Side-chain swaps in a nanobody against a phosphate transport regulator

The target was a phosphate transport regulator from Betaproteobacteria, possibly a single domain of it: MTEPTRSIVFRVLDRIFPKAPDFHRLLTEQALQVVHTVTLLVQFMEQATPAVAKQIKADEHAADRLKIHNLHTLNEAFSTPFDREDIYRAIMDLDEVVNYCKSTVNEMDVLGVGPDPYTMEMARALQQGVKALATGFSVLAKQPALSAECADVGRKAERKVEKLYRKALAELFQGEDYLNMFKRREIYRHLSNAADRMAHCSNTLHDIVVKTC

The starting nanobody, numbered sequentially rather than by an antibody scheme, was: QVQLVETGGGLVQTGGSLRLSCKASGRTSSIHIMGWFRQAPGKERDFVAKIKWVSGSTTYADSVKGRFTISRDNASNMVYLLMNNLKPEDTAVYYCAALIKLEEDGYLPEEYDYWGQGTQVTVSS

The predicted pose of the binder on its target:
Amino acid sequence: MTEPTRSIVFRVLDRIFPKAPDFHRLLTEQALQVVHTVTLLVQFMEQATPAVAKQIKADEHAADRLKIHNLHTLNEAFSTPFDREDIYRAIMDLDEVVNYCKSTVNEMDVLGVGPDPYTMEMARALQQGVKALATGFSVLAKQPALSAECADVGRKAERKVEKLYRKALAELFQGEDYLNMFKRREIYRHLSNAADRMAHCSNTLHDIVVKTC
Amino acid sequence: QVQLVETGGGLVQTGGSLRLSCKASGRTSSIHIMGWFRQAPGKERDFVAKIKWVSGSTTYADSVKGRFTISRDNASNMVYLLMNNLKPEDTAVYYCAALIKLEEDGYLPEEYDYWGQGTQVTVSS
């Protein structure tokens, strides 16, 4: 897309003063990394293998590098296109979703707990929500109303995870295998926590839209 | 896809015991409920017992309560049916079945997505 209406004053100032970093692009890239990691989590829940677990661990390192880069860029930025606090919260929330995905897989390994239908459906719901968030950040600059709709999808996905979480707990407490019950409850809680971070990020995206419209 | 293979059937005298085994293979992480059903000649396939895979919660048909025990081995993807104090009316082909859908309760044969080929249990007087 060209910018033919841009004044010559802005082009001269761009040469003297560097442009503000493109946080729309940076947050979109971070969100796409989250989509990649959650997609791997869904694959793991459908068929757990050491290869997929290793890929999730590698993704967590890539996600951490993106977080560190984006935080450094925010700290060094002379100006930002929207509220610095919202950028910071989005960076942190996106990273936390990845951290809970890694924690879920690591804890399943340590506790000797395999995937079940609840972990599979919770991961699928989480995937729907983070895909919506990635779209939401990608259209934020040019289509803020659509971005707000994407944030709403993210919040709806969290409510779906919470419903699945409550259903899973209700079933889990029907049995008398108490060791299995404690182990699986921890796994379900990690997935619920990932969804909470996703919802918090959705609220941040919505707040950005409200503040800039 | 889930594959189920039953073993352990055979001929036994009244009052005797048998243990049926069912090995699940394939996409076993999707299993919600494992069930045992039985079919006597000329009769419908009847519910015997079920176990919820996640919780280990068990349910039995009234006709087998106190005599039959369903159990699972998480590590080996095995489901067992221990049948004690067998009676001639227990004579049937016994089927292992797997239910994937989370919304189903597992009492009806129509709810189950995968079935084994069955194993014959004959109880003589």
């Amino acid at each position: 897309m060209t910018e033919p209406t841009r004044s010559i004053v802005f082009r001269v100032l761009d040469r003297i003063f560097p442009k503000a970093p493109d946080f729309h692009r940076l947050l979109t890239e971070q969100a796409l990394q989250v989509v990649h990691t959650v997609t791997l989590l869904v694959q793991f829940m459908e068929q757990a293998t050491p290869a997929v677990a290793k890929q999730i661990k590698a993704d967590e390192h890539a996600a951490d590098r993106l977080k560190i880069h984006n935080l450094h860029t925010l700290n060094e930025a002379f100006s930002t296109p929207f509220d610095r606090e919202d950028i910071y919260r989005a960076i942190m929330d996106l990273d936390e979703v990845v951290n809970y995905c890694k924690s879920t897989v690591n804890e399943m390994d340590v506790l000797g707990v395999g995937p079940d239908p609840y972990t599979m459906e919770m991961a699928r719901a989480l995937q729907q929500g983070v895909k919506a968030l990635a779209t939401g950040f990608s259209v934020l600059a040019k289509q803020p109303a659509l971005s707000a709709e994407c944030a709403d999808v993210g919040r709806k996905a969290e409510r779906k995870v919470e419903k699945l979480y409550r259903k899973a707990l209700a079933e889990l407490f029907q049995g008398e295998d108490y060791l299995n019950m404690f182990k699986r409850r921890e796994i379900y809680r990690h997935l619920s926590n990932a969804a909470d971070r996703m919802a918090h990020c959705s609220n941040t995206l919505h707040d950005i839209v409200v503040k800039t419209c | 896809q889930v594959q189920l293979v039953e073993t352990g059937g055979g001929l036994v005298q009244t009052g005797g015991s048998l243990r049926l085994s069912c090995k699940a293979s394939g996409r076993t992480s999707s299993i919600h409920i494992m069930g045992w059903f039985r079919q006597a000649p000329g009769k419908e396939r009847d519910f015997v017992a079920k176990i919820k895979w996640v919780s280990g919660s068990t349910t039995y048909a009234d006709s087998v309560k106190g005599r039959f025990t369903i159990s699972r081995d998480n590590a080996s993807n095995m489901v067992y049916l221990l049948m004690n104090n067998l009676k001639p009316e227990d004579t049937a082909v016994y089927y292992c079945a797997a239910l994937i859908k989370l919304e189903e309760d597992g009492y009806l044969p129509e709810e189950y997505d995968y079935w084994g080929q069955g194993t014959q249990v004959t109880v003589s007087s």

All structures and binding effects were predicted by a computer model, not measured.

The first mutant was S55Y, in CDR2 of the nanobody, where the serine rested against the target's E171 and L172. It ranked worse than the starting design, which served as the reference. The model could not place the mutant reliably, so its contacts were unknown. A tyrosine ring may have needed more room than the site offered.

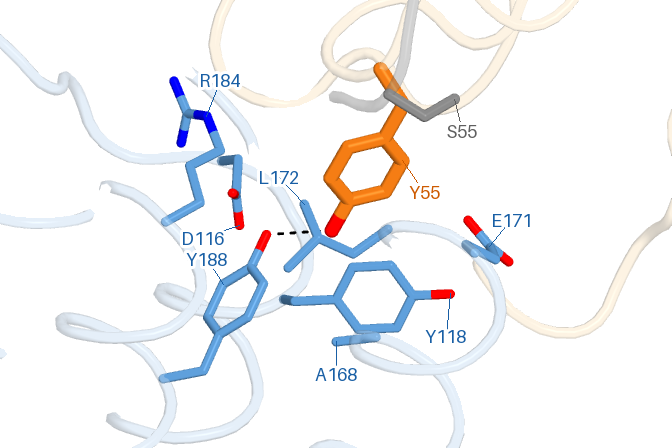
S55Y is shown near the target's Y118, E171 and L172, with the old side chain in gray, the new one in orange and target residues in blue. The close-ups each come from a single predicted structure, whose polar contacts are dashed; a bond that most other predictions lack is treated as absent in the text.

S57H replaced another CDR2 serine, which lay against the target's Q174. This mutant scored level with the reference and was not kept. The histidine touched the same glutamine. Elsewhere, the nanobody's L102 reached the target's E121, while framework residue R72 lost its salt bridge to the target's D177. The swap apparently traded one modest contact with Q174 for another.

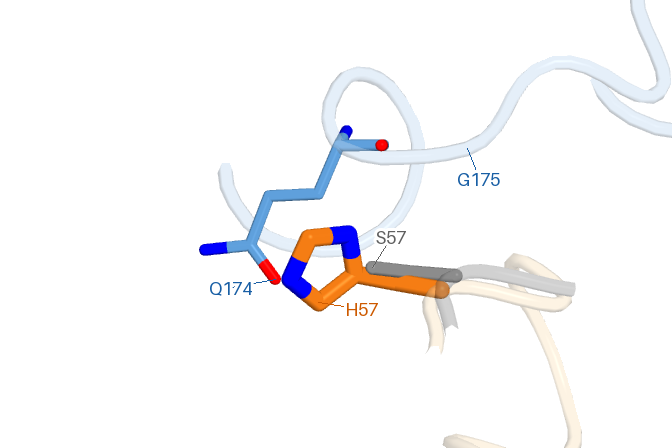
S57H is shown with the target's Q174 and G175.

S57Y put a larger ring in place of that same serine beside Q174. Predicted binding was essentially unchanged, and the reference stood. The tyrosine also leaned on Q174, and the gain at L102 and loss at R72 recurred. The nanobody's S55 formed backbone and side-chain hydrogen bonds to the target's E171 but left L172. Position 57 seemed to have room for a ring without profiting from one.

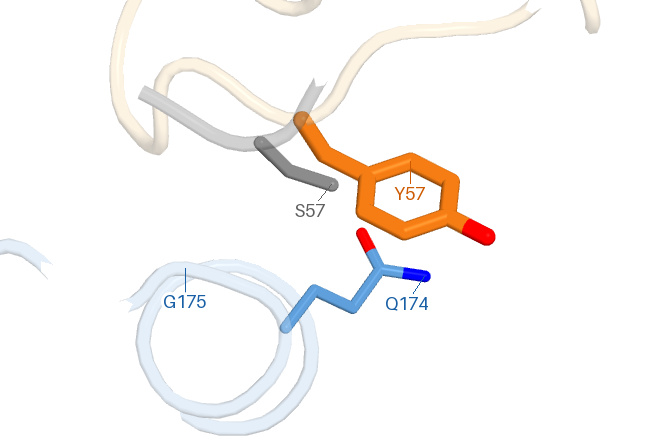
S57Y is shown beside the target's Q174 and G175.

K52S+S55N+S57G+L102R altered CDR2 and CDR3 together. In the reference, K52 lay against the target's E171 and hydrogen-bonded to Q174, S55 touched E171 and L172, S57 touched Q174, and L102 sat on P117 and Y118. The combination was predicted to impair binding severely and was discarded. No dependable binding mode emerged. Removing a lysine beside a glutamate, enlarging residue 55 and putting a charge on a largely nonpolar patch were all plausible costs, but they could not be separated.

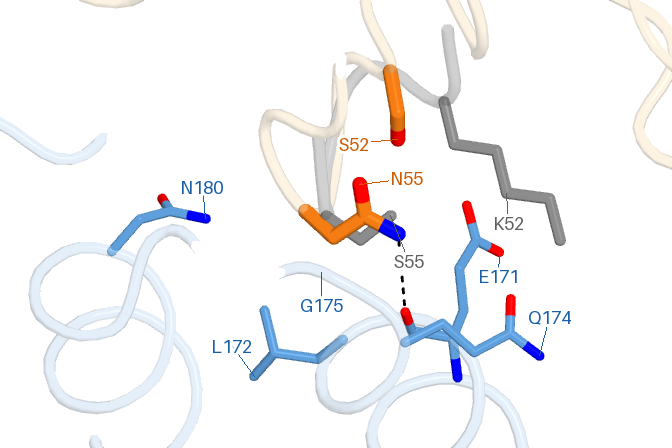
S55N and K52S are shown with the target's E171, L172, Q174 and N180.

The next mutant was I31F+H32L+V54Y+S57E. In CDR1, I31 only grazed the target's P117, and H32 grazed P117, Y118 and E171. In CDR2, V54 lay on the target's D116 and Y118 and made a backbone hydrogen bond to N180, while S57 touched Q174. The mutant scored far below the reference and was dropped. Its position on the target was uncertain. Tyrosine might have crowded the valine's site, or the added glutamate might have been repelled by acidic target residues, but neither swap was tested alone.

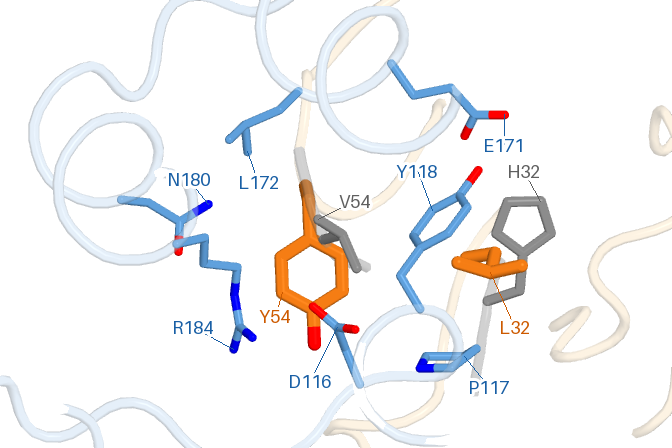
V54Y and H32L are shown among the target's D116, P117, Y118, E171 and N180.

L102F exchanged the CDR3 leucine lying on the target's P117 and Y118 for an aromatic residue. It ranked about even with the reference, so leucine stayed. Phenylalanine kept both contacts and extended to the target's E121. Proline and tyrosine offer ring faces that suit many hydrophobic partners, and leucine probably covered them well enough already.

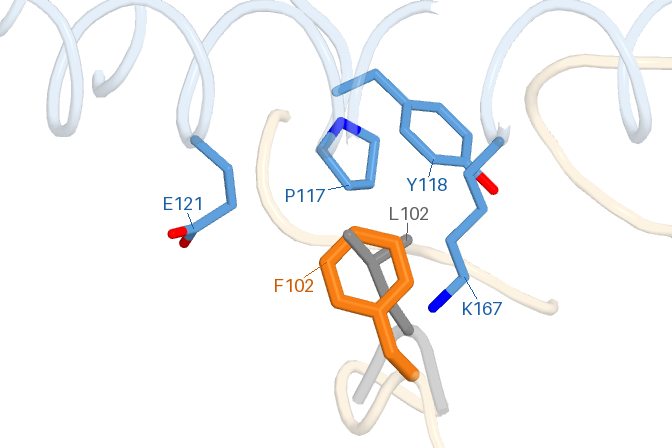
L102F is shown with the target's P117, Y118 and E121.

L102M gave the same site on P117 and Y118 a flexible, unbranched side chain. The swap was predicted neither to stabilize nor to destabilize the complex appreciably, and it was not retained. Methionine touched both target residues, although the nanobody's S57 lost contact with Q174. With three residues performing alike, hydrophobic character seemed to matter more here than exact shape.

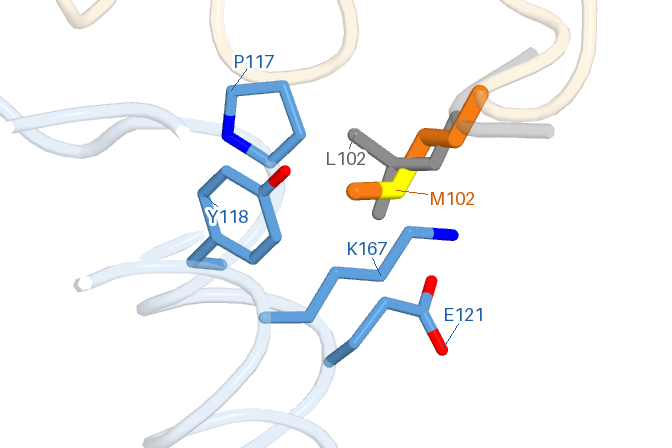
L102M is shown beside the target's P117, Y118 and E121.

With S55W, the serine against the target's E171 and L172 became tryptophan. This swap was predicted to destabilize the complex greatly, and the reference was unchanged. The model found no trustworthy arrangement of the two proteins. As with tyrosine, the likely problem was bulk at a position lying close to a target helix.

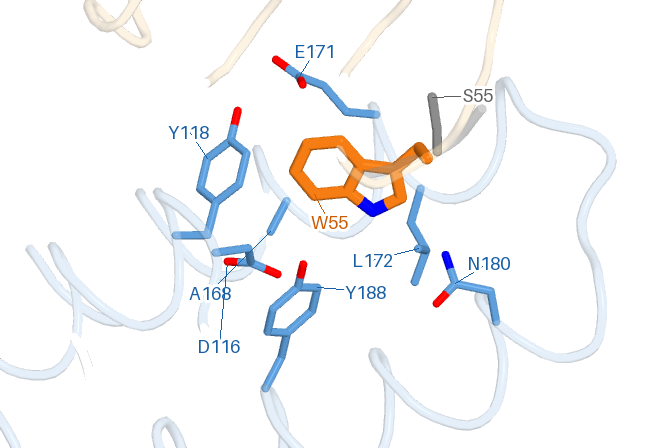
S55W is shown among the target's Y118, A168, E171, L172 and Y188.

S55D made the same serine, next to E171 and L172, acidic. The mutant ranked far worse than the reference and was set aside. Again, no reliable contacts could be read. Aspartate is much smaller than tryptophan, so size alone was an incomplete explanation, and repulsion from the target's E171 may have contributed. Taken together, the swaps at position 55 suggested a need for a very small, uncharged side chain.

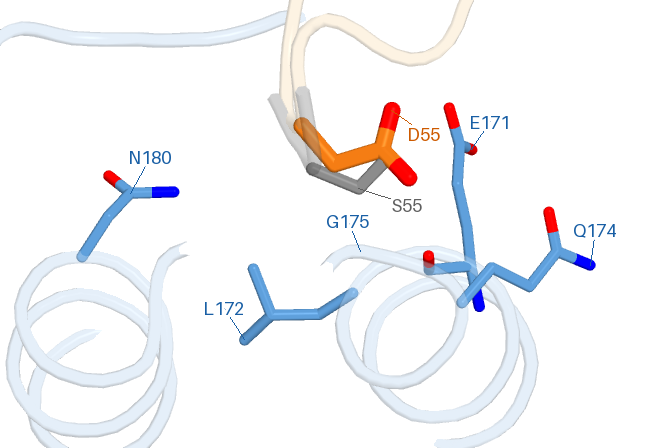
S55D is shown with the target's E171, L172 and Q174.

S29T added a methyl group to a CDR1 serine that touched the target's P115 and hydrogen-bonded to the backbone of E46. The mutant scored much the same as the reference and was not adopted. Threonine only brushed the target's M45, E46, P115, D116, P117 and M120. The nanobody's L102 again reached E121, and R72 again lost its salt bridge. Since the hydrogen bond to E46 disappeared at no net cost, it was probably of little value.

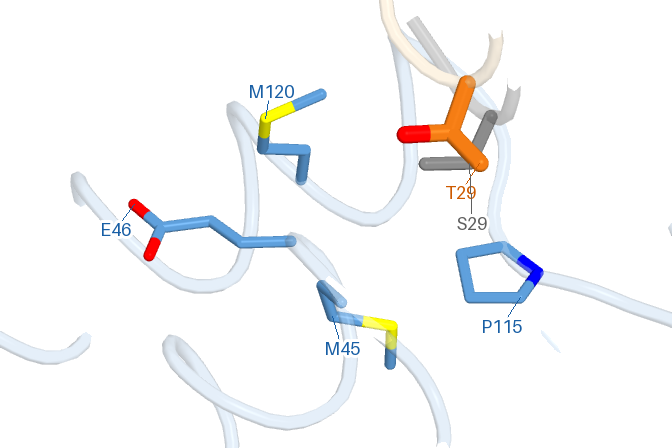
S29T is shown near the target's M45, E46, P115 and M120.

I31W+V54H+L102F+E103D involved all three CDRs. Before the swaps, I31 grazed the target's P117, V54 contacted D116, Y118 and N180, L102 lay on P117 and Y118, and E103 made only slight contact with K167. Predicted binding was heavily impaired, and the set was rejected. The complex could not be modelled with confidence. L102F had been neutral alone, which pointed toward the other swaps or their combination. Large rings at positions 31 and 54 were possible causes.

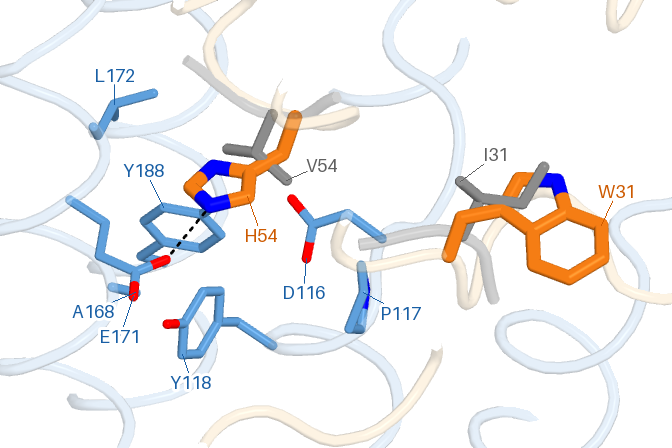
V54H and I31W are shown with the target's D116, P117, Y118 and E171.

S30M+H32M+K52H+V54Y changed CDR1 and CDR2. S30 had lightly touched the target's P117 and M120, and H32 had skimmed P117, Y118 and E171. K52 had engaged E171 and Q174, and V54 had engaged D116, Y118 and N180. The mutant scored far below the reference, which remained the starting design. Its placement was too uncertain to interpret. All three mutants with a ring at position 54 had now fared badly, as had both that replaced K52, but each carried other swaps, so these patterns were only suggestive.

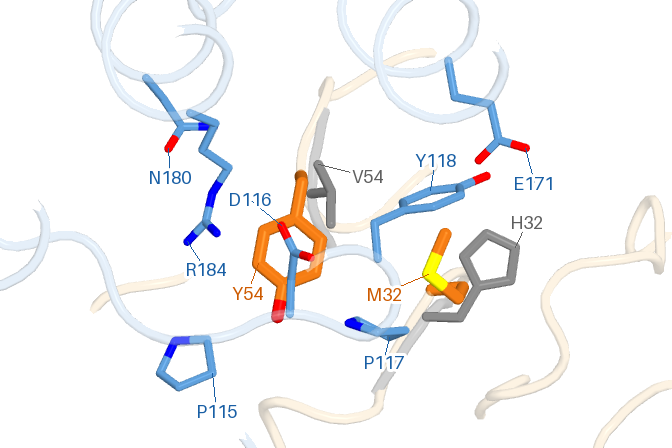
V54Y and H32M are shown near the target's D116, P117, Y118, E171 and N180.

H32M was then tested alone, replacing the histidine that skimmed the target's P117, Y118 and E171. It ranked alongside the reference and was not carried forward. Methionine settled onto P117 and Y118, while the nanobody's L102 lost P117 and its E103 formed a salt bridge with the target's K167. The new packing may simply have substituted for some of the leucine's. This swap by itself did not account for the preceding mutant's decline.

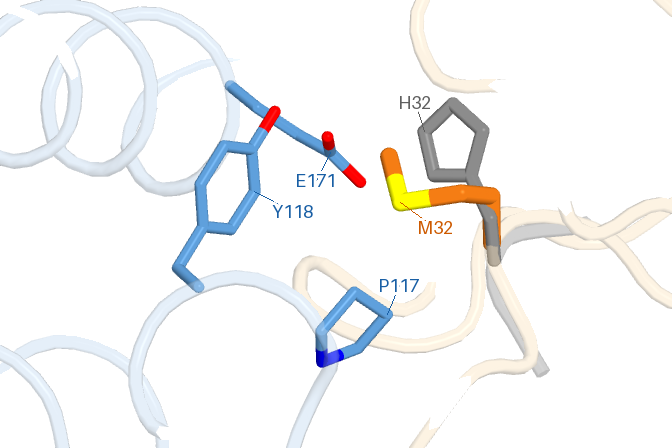
H32M is shown with the target's P117, Y118 and E171.

E103W replaced the CDR3 glutamate that made only slight contact with the target's K167. The swap was predicted to improve binding, and this mutant became the reference. Tryptophan lay against K167. The nanobody's V54 and S55 gained backbone hydrogen bonds to E171, and L102 reached E121. Meanwhile, S29 lost its hydrogen bond to E46, S55 its contact with L172, and R72 its salt bridge. A lysine has a long hydrocarbon stem as well as a charged tip, and a broad indole ring can engage both. That probably served better than an opposite charge that seldom paired with it.

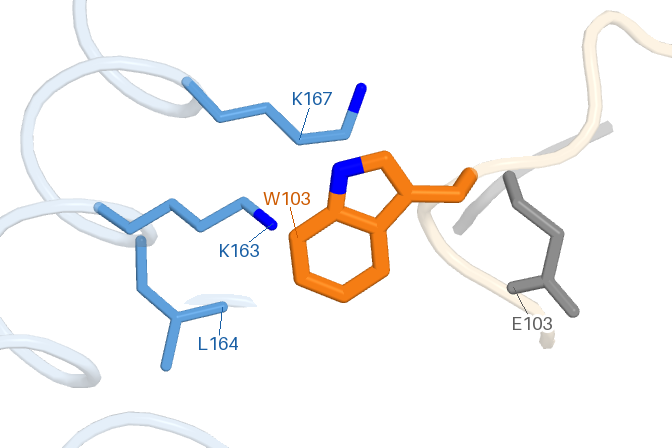
E103W is shown beside the target's K163, L164 and K167.

S29A+H32Y+M34V+S57L was built on the E103W reference. There, S29 touched the target's P115, H32 skimmed P117, Y118 and E171, M34 in CDR1 had no consistent target contact, and S57 touched Q174. The mutant scored above the reference and replaced it, with all four swaps carried forward. A29 and L57 kept their predecessors' contacts, V34 made no steady one, and Y32 hydrogen-bonded to the target's K167. The nanobody's S30 now rested on M120, while the hydrogen bonds from K52 to Q174 and from the V54 backbone to E171 disappeared. Tyrosine's longer reach to K167 was an attractive explanation, but no mutant isolated it.

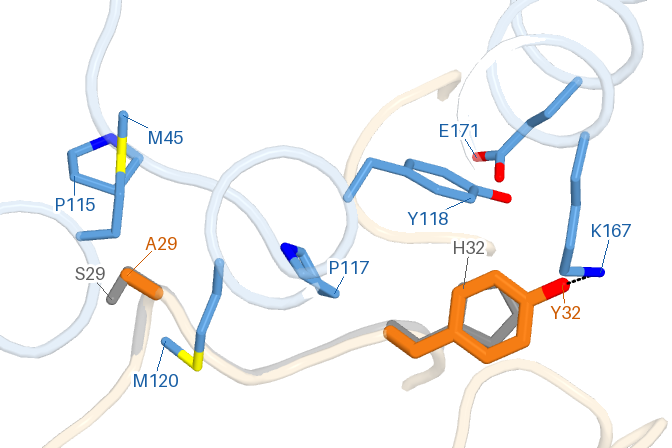
S29A and H32Y are shown with the target's P115, P117, Y118 and K167.

W53P, made on that reference, replaced a CDR2 tryptophan that had no lasting contact with the target. It ranked better and was kept. Proline made no lasting contact either, so direct contacts did not explain the gain. Because proline restricts the backbone, it may have held the loop in a shape that suited its neighbors K52, V54 and S55.

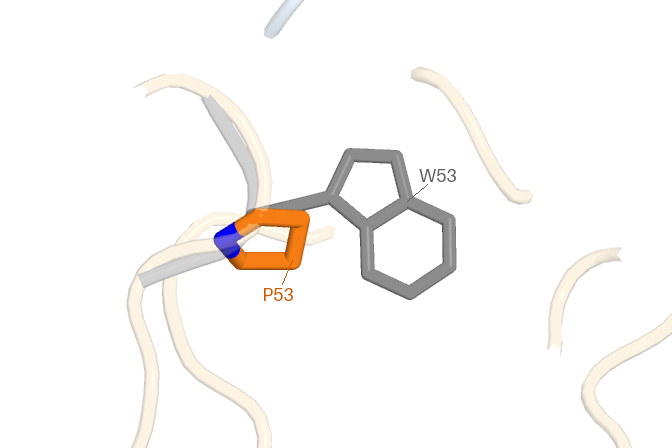
W53P is shown with no target residue close enough to be drawn.

The best design overall was S29A+H32Y+M34V+W53P+S57L+E103W, which ranked far better than the start and had a confidently predicted interface.

Its sequence was: QVQLVETGGGLVQTGGSLRLSCKASGRTASIYIVGWFRQAPGKERDFVAKIKPVSGLTTYADSVKGRFTISRDNASNMVYLLMNNLKPEDTAVYYCAALIKLWEDGYLPEEYDYWGQGTQVTVSS

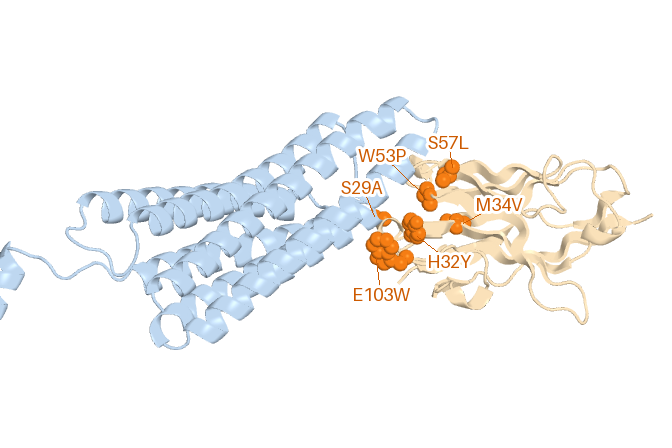
The final complex is shown with the target in pale blue, the nanobody in pale orange and the side chains that differ from the start as orange spheres.

The predictions favored a binder that covered the target's P117 and Y118 and engaged the helical face running from K163 to Q174. A hydrophobic residue suited nanobody position 102, with leucine, phenylalanine and methionine about equal. Tryptophan was preferred to glutamate at 103, where it finally lay against the target's K163 and K167. Lysine 167 also hydrogen-bonded to the nanobody's Y32 and the backbone of L102. At the edge, small residues at 29 and 30 met the target's P115 and M120, although the merits of the CDR1 swaps were established only as part of a group.

In CDR2, the predictions favored serine at 55, hydrogen-bonded to the target's E171 and resting on L172, and proline at 53, apparently for loop shape. On weaker evidence, they favored keeping K52 beside the target's E171 and V54 against D116, with its backbone bonded to N180. Position 57 accepted several uncharged side chains against Q174, and the R72 salt bridge appeared dispensable. The clearest things to avoid were bulk or negative charge at 55, followed more tentatively by rings at 31 and 54 and the loss of lysine at 52.